Fitting a nanobody to a DUF7793 protein from Maribellus

This site on a DUF7793 domain-containing protein from Maribellus poses a problem of mixed chemistry. Greasy side chains on its strands lie among acids and bases, so a binder has to cover hydrocarbon without burying charges unpaired. Nothing here has been tested at the bench: the structures and every effect on binding are computed.

Target sequence: MKEQIKISKISENEYLVGNNITSLMNPNTILVEAVGDQTDELALALKKVCEQLAAPVTGKINYLIDLNRCGKNSKKARATWIEMNSQERTSFVALYGLHPVAKVLATFIMGASGKKNFRFFNRREEALVWLTQMNGTINND

Starting nanobody: QVQLQESGGGLVQPGGSLRLSCAASGSISSFYLLGWYRQPPGKQREWVATITKLGGISYADSVKGRFAISRDNAKNTVYLQMNDLKPEDTAVYYCNAKKLNEESWGQGTQVTVSS

Computed backbone of the complex, before any changes:
């Protein structure tokens, strides 16, 4: 039996996707609060909602991902995260969390992009500082 | 910003139960994520349970079936019912509340499971 993922609109730019919370912060940064196990169906639903949040945004999308409440990730969920990081519209991706599993997950998703667009941090403040620095780097350099 | 205060910790024998409470200084109904973490002796703090704004609940594997998170918005309180306690559950338990860009932590309450 296929799991049904409940998607609930909290506000104009904020959704519950199962127990995950995703929202658009600033003009071009999507926040994801990962909560609990990330199943095949949940990952696909989250990808769809992130695409919906990104649709009205001009240009590239940054991600800020909180892994502190994240459970197990299925094989297809991990593949889905890799696919999302590989999208042309995906700019910088900052993940953070104190769980040892979060670092392992982040390392697995880190691909050979040739651009250092994906970083893992222990704390949110470090991730935000890095995203701010990367956003301040104009693509004309 | 909300202030959080845990209570209900203590010494209990294996197989016993405790109910933790987390009283908030203001309304909790607007928080996206309410939850519990614990820090075992000599280890890093680990996630235990989360309840979302719309009532969705998630647990860490180590506590599934034994712990139950709940909330009472009228009393601005989050609860953790802990049943069938094991020595491995010994830790300081922290309450956590998060919305948008704000995150609040309680000071913690000690739970000790020992013969």
């Amino acid at each position: 039996m296929k799991e049904q993922i409940k998607i609930s609109k909290i506000s104009e730019n904020e959704y519950l996707v199962g127990n995950n919370i995703t929202s658009l912060m600033n003009p071009n940064t999507i926040l994801v609060e990962a909560v609990g196990d990330q199943t095949d169906e949940l990952a696909l639903a989250l990808k769809k909602v992130c695409e919906q949040l990104a649709a009205p945004v001009t240009g590239k999308i940054n991600y800020l991902i909180d892994l502190n409440r994240c459970g197990k990730n299925s094989k297809k969920a991990r593949a889905t995260w890799i696919e999302m990081n590989s999208q042309e519209r995906t700019s910088f991706v900052a993940l953070y969390g104190l769980h040892p599993v979060a670092k392992v997950l982040a390392t697995f998703i880190m691909g050979a992009s040739g651009k250092k667009n994906f970083r893992f941090f222990n704390r949110r403040e470090e991730a935000l500082v890095w995203l701010t620095q990367m956003n301040g780097t104009i693509n004309n350099d | 910003q909300v202030q959080l205060q845990e209570s209900g910790g203590g010494l209990v024998q294996p197989g016993g139960s405790l109910r933790l409470s987390c009283a908030a200084s203001g309304s909790i109904s607007s928080f996206y994520l309410l939850g519990w973490y614990r820090q075992p002796p000599g280890k890093q703090r680990e996630w235990v349970a989360t309840i979302t704004k719309l009532g969705g609940i998630s647990y860490a594997d180590s506590v599934k079936g034994r712990f139950a998170i709940s909330r009472d918005n009228a009393k601005n309180t989050v609860y953790l019912q802990m049943n069938d306690l094991k020595p491995e559950d010994t830790a300081v338990y922290y309450c956590n509340a998060k919305k948008l860009n704000e995150e609040s932590w309680g000071q913690g309450t000690q739970v000790t499971v020992s013969s």

Residues are numbered sequentially along each chain, not by an antibody scheme. Mutations are always in the nanobody, and each mutant is made from, and compared with, the best design so far.

1. G56T is predicted to weaken binding. The nanobody's Gly56, in CDR2, only grazes target Asn19, and with threonine there the model finds no dependable pose. Contacts don't explain the loss, though the loop may need glycine's flexibility.

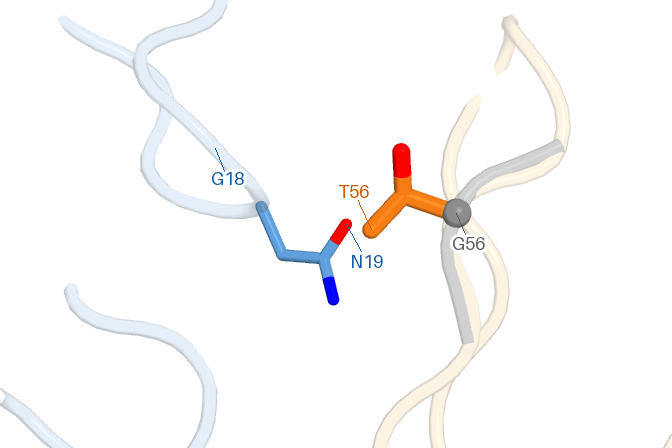
G56T overlaid on the earlier pose near target Gly18 and Asn19, with the old side chain gray, the new one orange and target residues blue. Throughout, dashed lines are the polar contacts of just the one model drawn; only those that persist from model to model count as bonds in the text.

2. With G56Y, computed binding goes down. A large aromatic ring replaces the glycine beside target Asn19, and the binder's placement becomes uncertain. Tyrosine, too, would restrict the backbone.

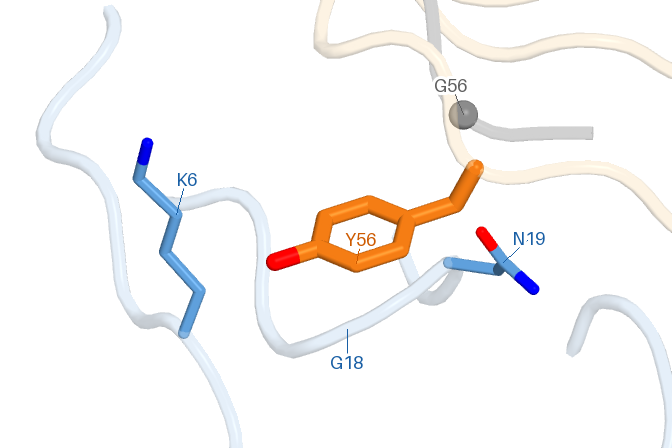
G56Y beside target Lys6, Gly18 and Asn19.

3. L33I+L54V+K98E lowers predicted binding and yields no reliable complex. In the starting design, binder Leu33 rests on target Ile21, Glu33 and Arg69, and binder Leu54 on target Leu16. Lys98 in CDR3 forms salt bridges with target Glu33 and Asp66. A glutamate facing those acids is the obvious suspect, but it is not tested alone.

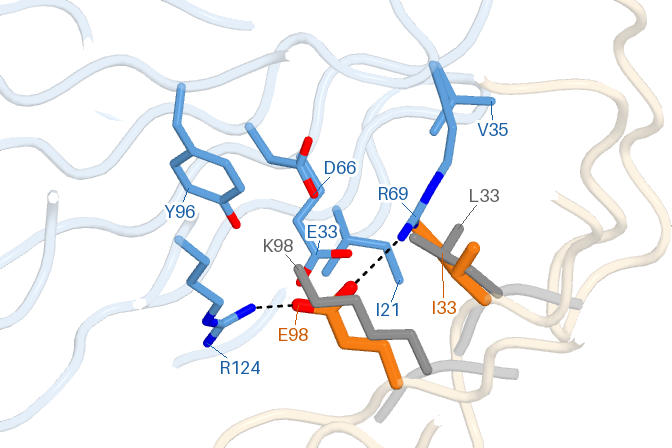
K98E and L33I among target Ile21, Glu33, Asp66 and Arg69.

4. Computed binding drops with G56E, and no clear pose emerges. Polar, aromatic and acidic replacements have now all fared worse than the glycine near target Asn19, which suggests a backbone preference more than a missing contact.

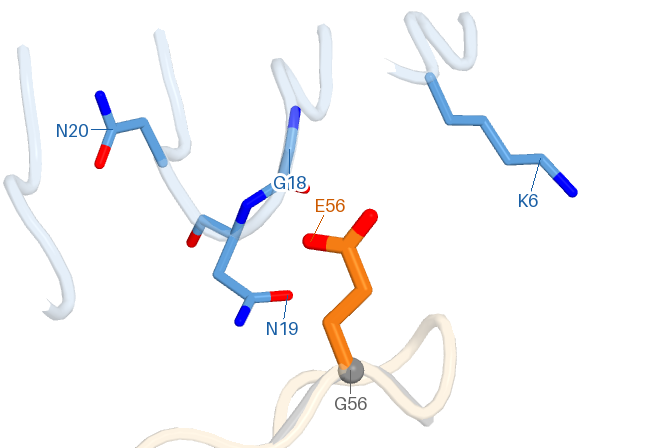
G56E overlaid on the earlier pose near target Lys6, Asn19 and Asn20.

5. L33G weakens predicted binding. It removes the CDR1 side chain lying against target Ile21, Glu33 and Arg69, and the model cannot place the binder with confidence. Glycine probably leaves a hollow in the interface.

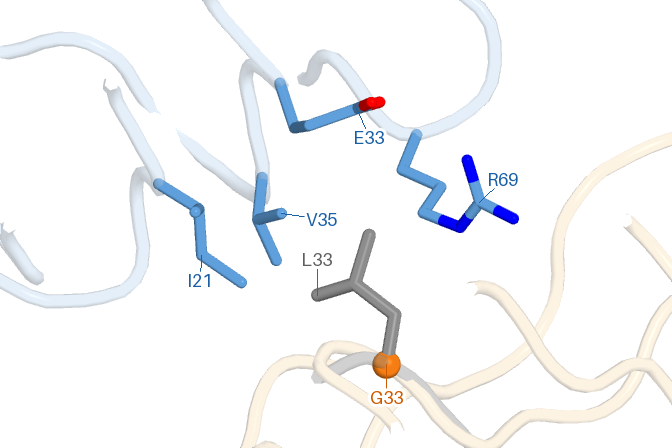
L33G overlaid on the earlier pose near target Ile21, Glu33, Val35 and Arg69.

6. L54F makes computed binding go up. Where the CDR2 leucine touched only target Leu16, phenylalanine also reaches target Ile10, and its broad ring plausibly covers this greasy patch better. Binder Thr52 slips off Leu16, while binder Asp61 settles against target Lys72. L54F is carried forward.

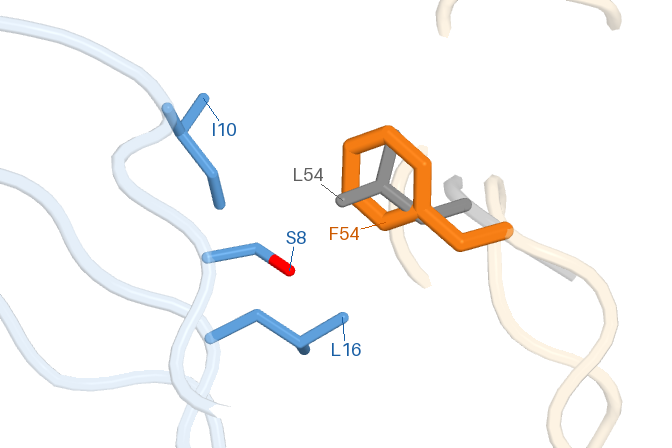
L54F with target Ser8, Ile10 and Leu16.

7. L33Y leaves computed binding about level. Tyrosine keeps the leucine's current contacts with target Ile21, Val35 and Arg69, adds target Glu33, and hydrogen-bonds to the Ile21 backbone. Meanwhile, binder Tyr37 trades its hydrogen bond to Arg69 for one to the backbone of target Asn68. There is evidently room for a ring, but the extra contacts bring no clear gain, and leucine stays.

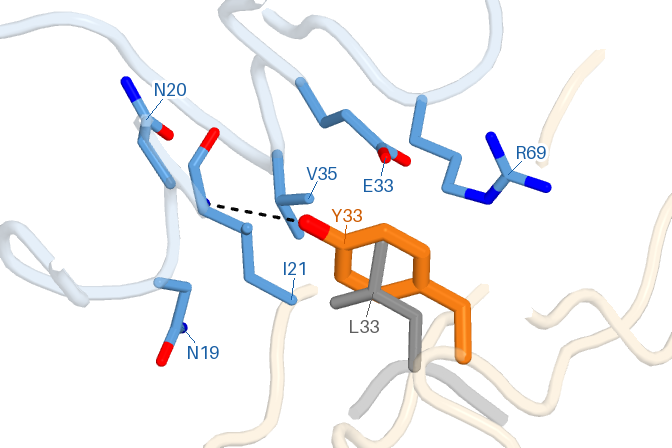
L33Y with target Ile21, Glu33, Val35 and Arg69.

8. Y32M+K98N+E103W is predicted to weaken binding sharply, and gives no trustworthy pose. It removes binder Tyr32's hydrogen bond to target Glu14, along with the salt bridges from binder Lys98 to target Glu33 and from binder Glu103 to target Arg69. Neutral replacements may leave those target charges poorly partnered, though the blame cannot be divided.

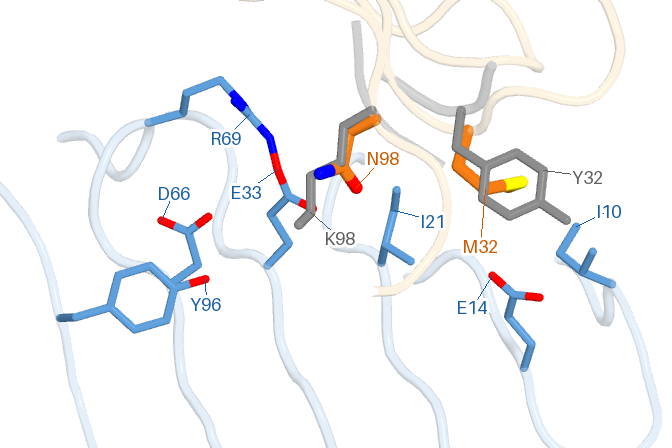
Y32M and K98N near target Glu14, Ile21, Glu33 and Asp66.

9. Computed binding falls steeply with L33P, leaving the complex ill defined. Proline lacks leucine's reach toward target Ile21, Val35 and Arg69. It also has no backbone NH and may distort the end of CDR1.

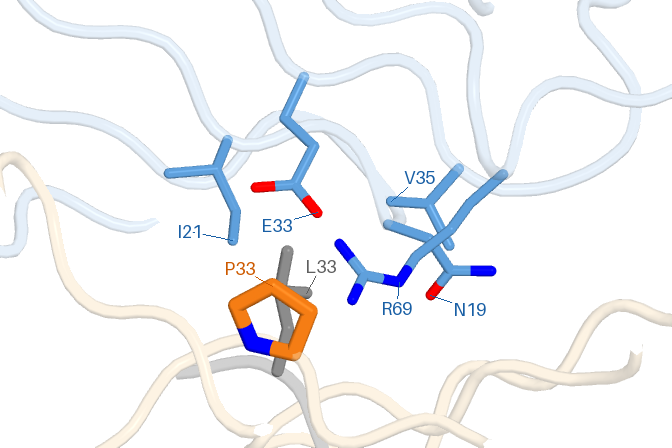
L33P near target Ile21, Glu33, Val35 and Arg69.

10. Y32T+S58R+K98R brings a large drop in predicted binding, with no settled pose. Threonine is probably too short to copy Tyr32's contacts with target Glu14 and Ile21. A bulky arginine replaces the binder serine that hydrogen-bonded to target Asn19, and another keeps Lys98's charge near target Glu33 but changes its shape. Any of these could be responsible.

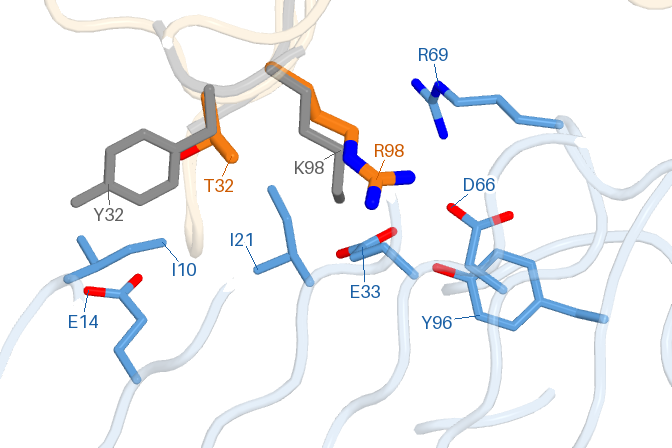
K98R and Y32T overlaid on the earlier pose near target Glu14, Ile21, Glu33 and Asp66.

11. Y32R is predicted to strengthen binding greatly. The CDR1 tyrosine offered target Glu14 a neutral hydrogen bond. Arginine forms salt bridges with target Glu14 and Glu33, hydrogen-bonds to target Ser23, and still lies against target Ile21. A long hydrocarbon stem with a positive tip seems well matched to a greasy spot flanked by acids. Among smaller shifts, binder Phe54 also reaches Ile21. Y32R joins L54F in the best design so far.

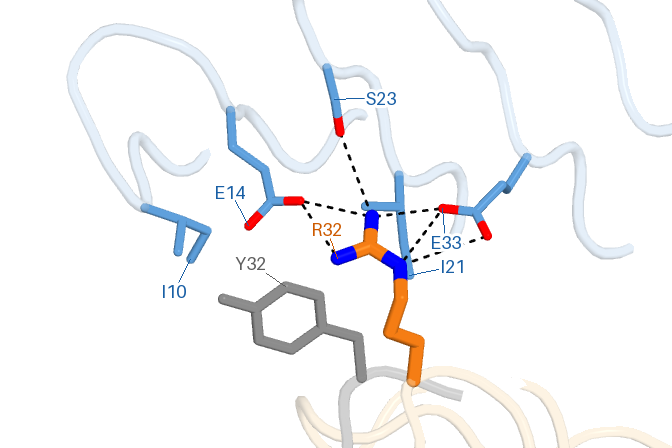
Y32R with target Glu14, Ile21, Ser23 and Glu33.

12. With S58A+N96D+N101Q, computed binding rises. Binder Ala58 gives up serine's hydrogen bond to target Asn19 but stays against target Val35. In CDR3, Asp96 turns a hydrogen bond with target Arg69 into a salt bridge, and Gln101 holds target Arg124 through a backbone hydrogen bond. Binder Thr50 also meets Arg69. The new charge pair is an appealing explanation, but no mutant isolates it. All three mutations are kept.

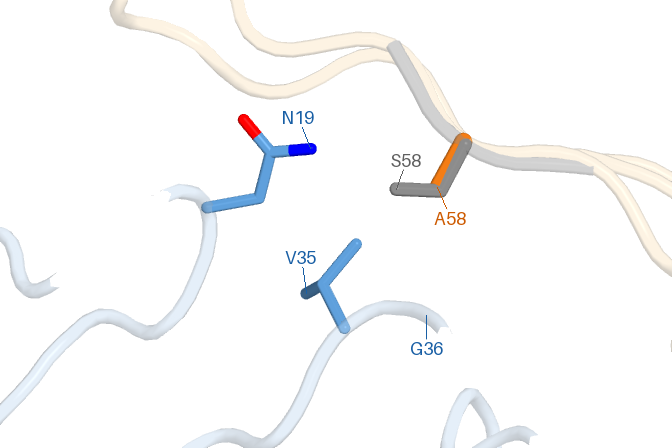
S58A near target Asn19, Val35 and Gly36.

13. E103R sends computed binding far down, and no convincing pose is found. The binder's glutamate formed a salt bridge with target Arg69, so the reversal likely swaps attraction for repulsion. Because this mutation comes alone, it is good evidence that the position matters.

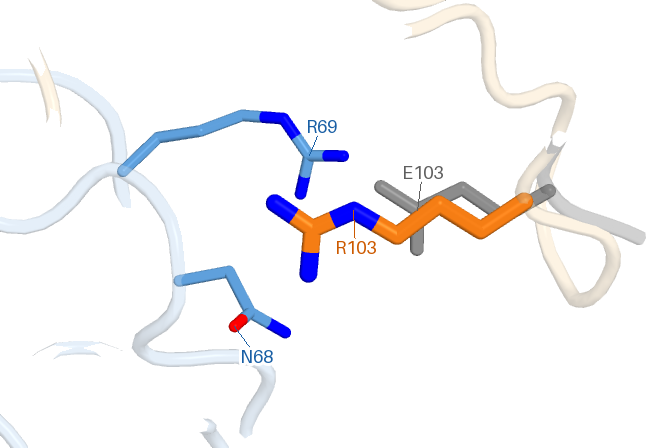
E103R overlaid on the earlier pose near target Asn68 and Arg69.

14. T52N+L100S+E103L is predicted to weaken binding. Binder Thr52 sat against target Val35, whereas asparagine only skims target Leu16 and Asn19. Binder Ser100 loses leucine's faint touch on target Leu31 and Arg124, and Leu103 cannot form the salt bridge to target Arg69. Binder Arg32 also loses its hydrogen bond to target Ser23. The missing acid fits the previous result, but may be only part of the cost.

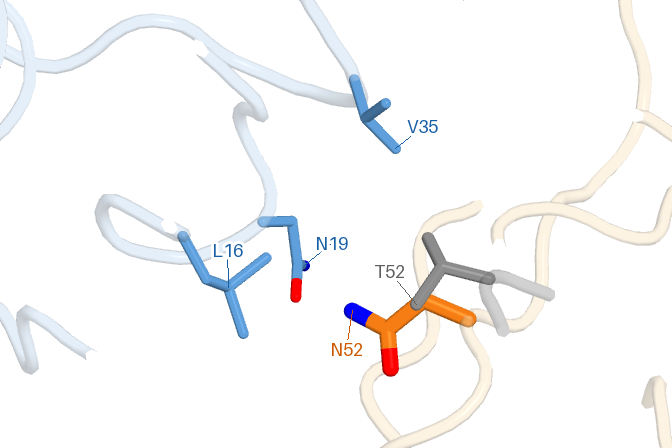
T52N near target Leu16, Asn19 and Val35.

15. Computed binding goes down heavily with F54I+G56Y+E103Y. Binder Ile54 keeps target Leu16 but loses the ring's reach to target Ile10 and Ile21. Tyr56 merely brushes target Asn19, and its neighbor Ile57 loses a backbone hydrogen bond to that residue, consistent with a disturbed CDR2. Binder Tyr103 hardly meets target Arg69, and the salt bridge is gone. Several losses probably add up.

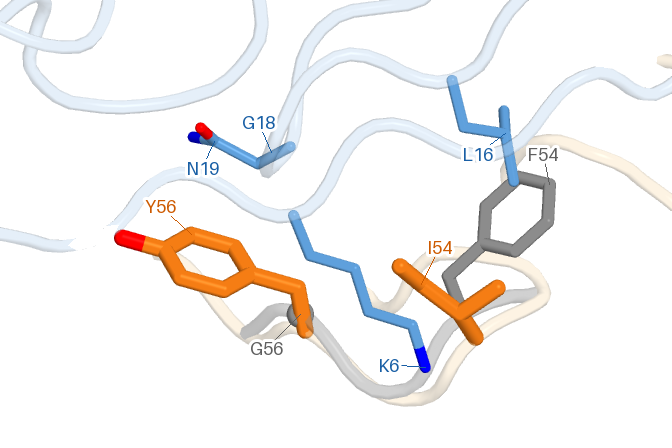
F54I and G56Y near target Lys6, Leu16, Gly18 and Asn19, with the old binder overlaid on the new pose.

The best design overall is mutant 12, which carries Y32R+L54F+S58A+N96D+N101Q. Its modelled interface is confident, and its predicted binding is far stronger than the starting nanobody's.

Final nanobody: QVQLQESGGGLVQPGGSLRLSCAASGSISSFRLLGWYRQPPGKQREWVATITKFGGIAYADSVKGRFAISRDNAKNTVYLQMNDLKPEDTAVYYCDAKKLQEESWGQGTQVTVSS

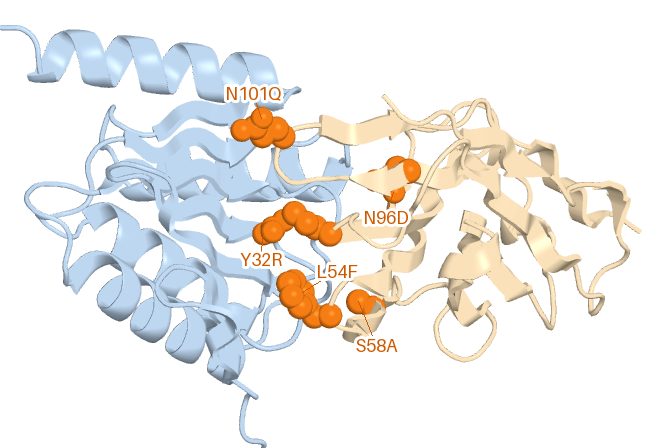
The whole final complex, with the target pale blue, the binder pale orange and side chains that differ from the start as orange spheres.

For this target, the predictions favor charges matched place by place. On the binder, that means arginine at 32 for target Glu14 and Glu33, lysine at 98 for target Glu33 and Asp66, and acids at 96 and 103 for target Arg69. Positions 32 and 103 have the firmest support, since 96 and 98 change only in combinations. Framework residues Asp61 and Lys64 add salt bridges to target Lys72 and Asp37, but are never varied.

The greasy surface is best served by phenylalanine at binder position 54, spanning target Ile10, Leu16 and Ile21, and by leucine or tyrosine at 33. Small residues at binder positions 50, 52 and 58 cover target Val35. The predictions argue against replacing the binder's Gly56, putting glycine or proline at 33, or giving up the acid at 103, above all for a positive charge facing target Arg69.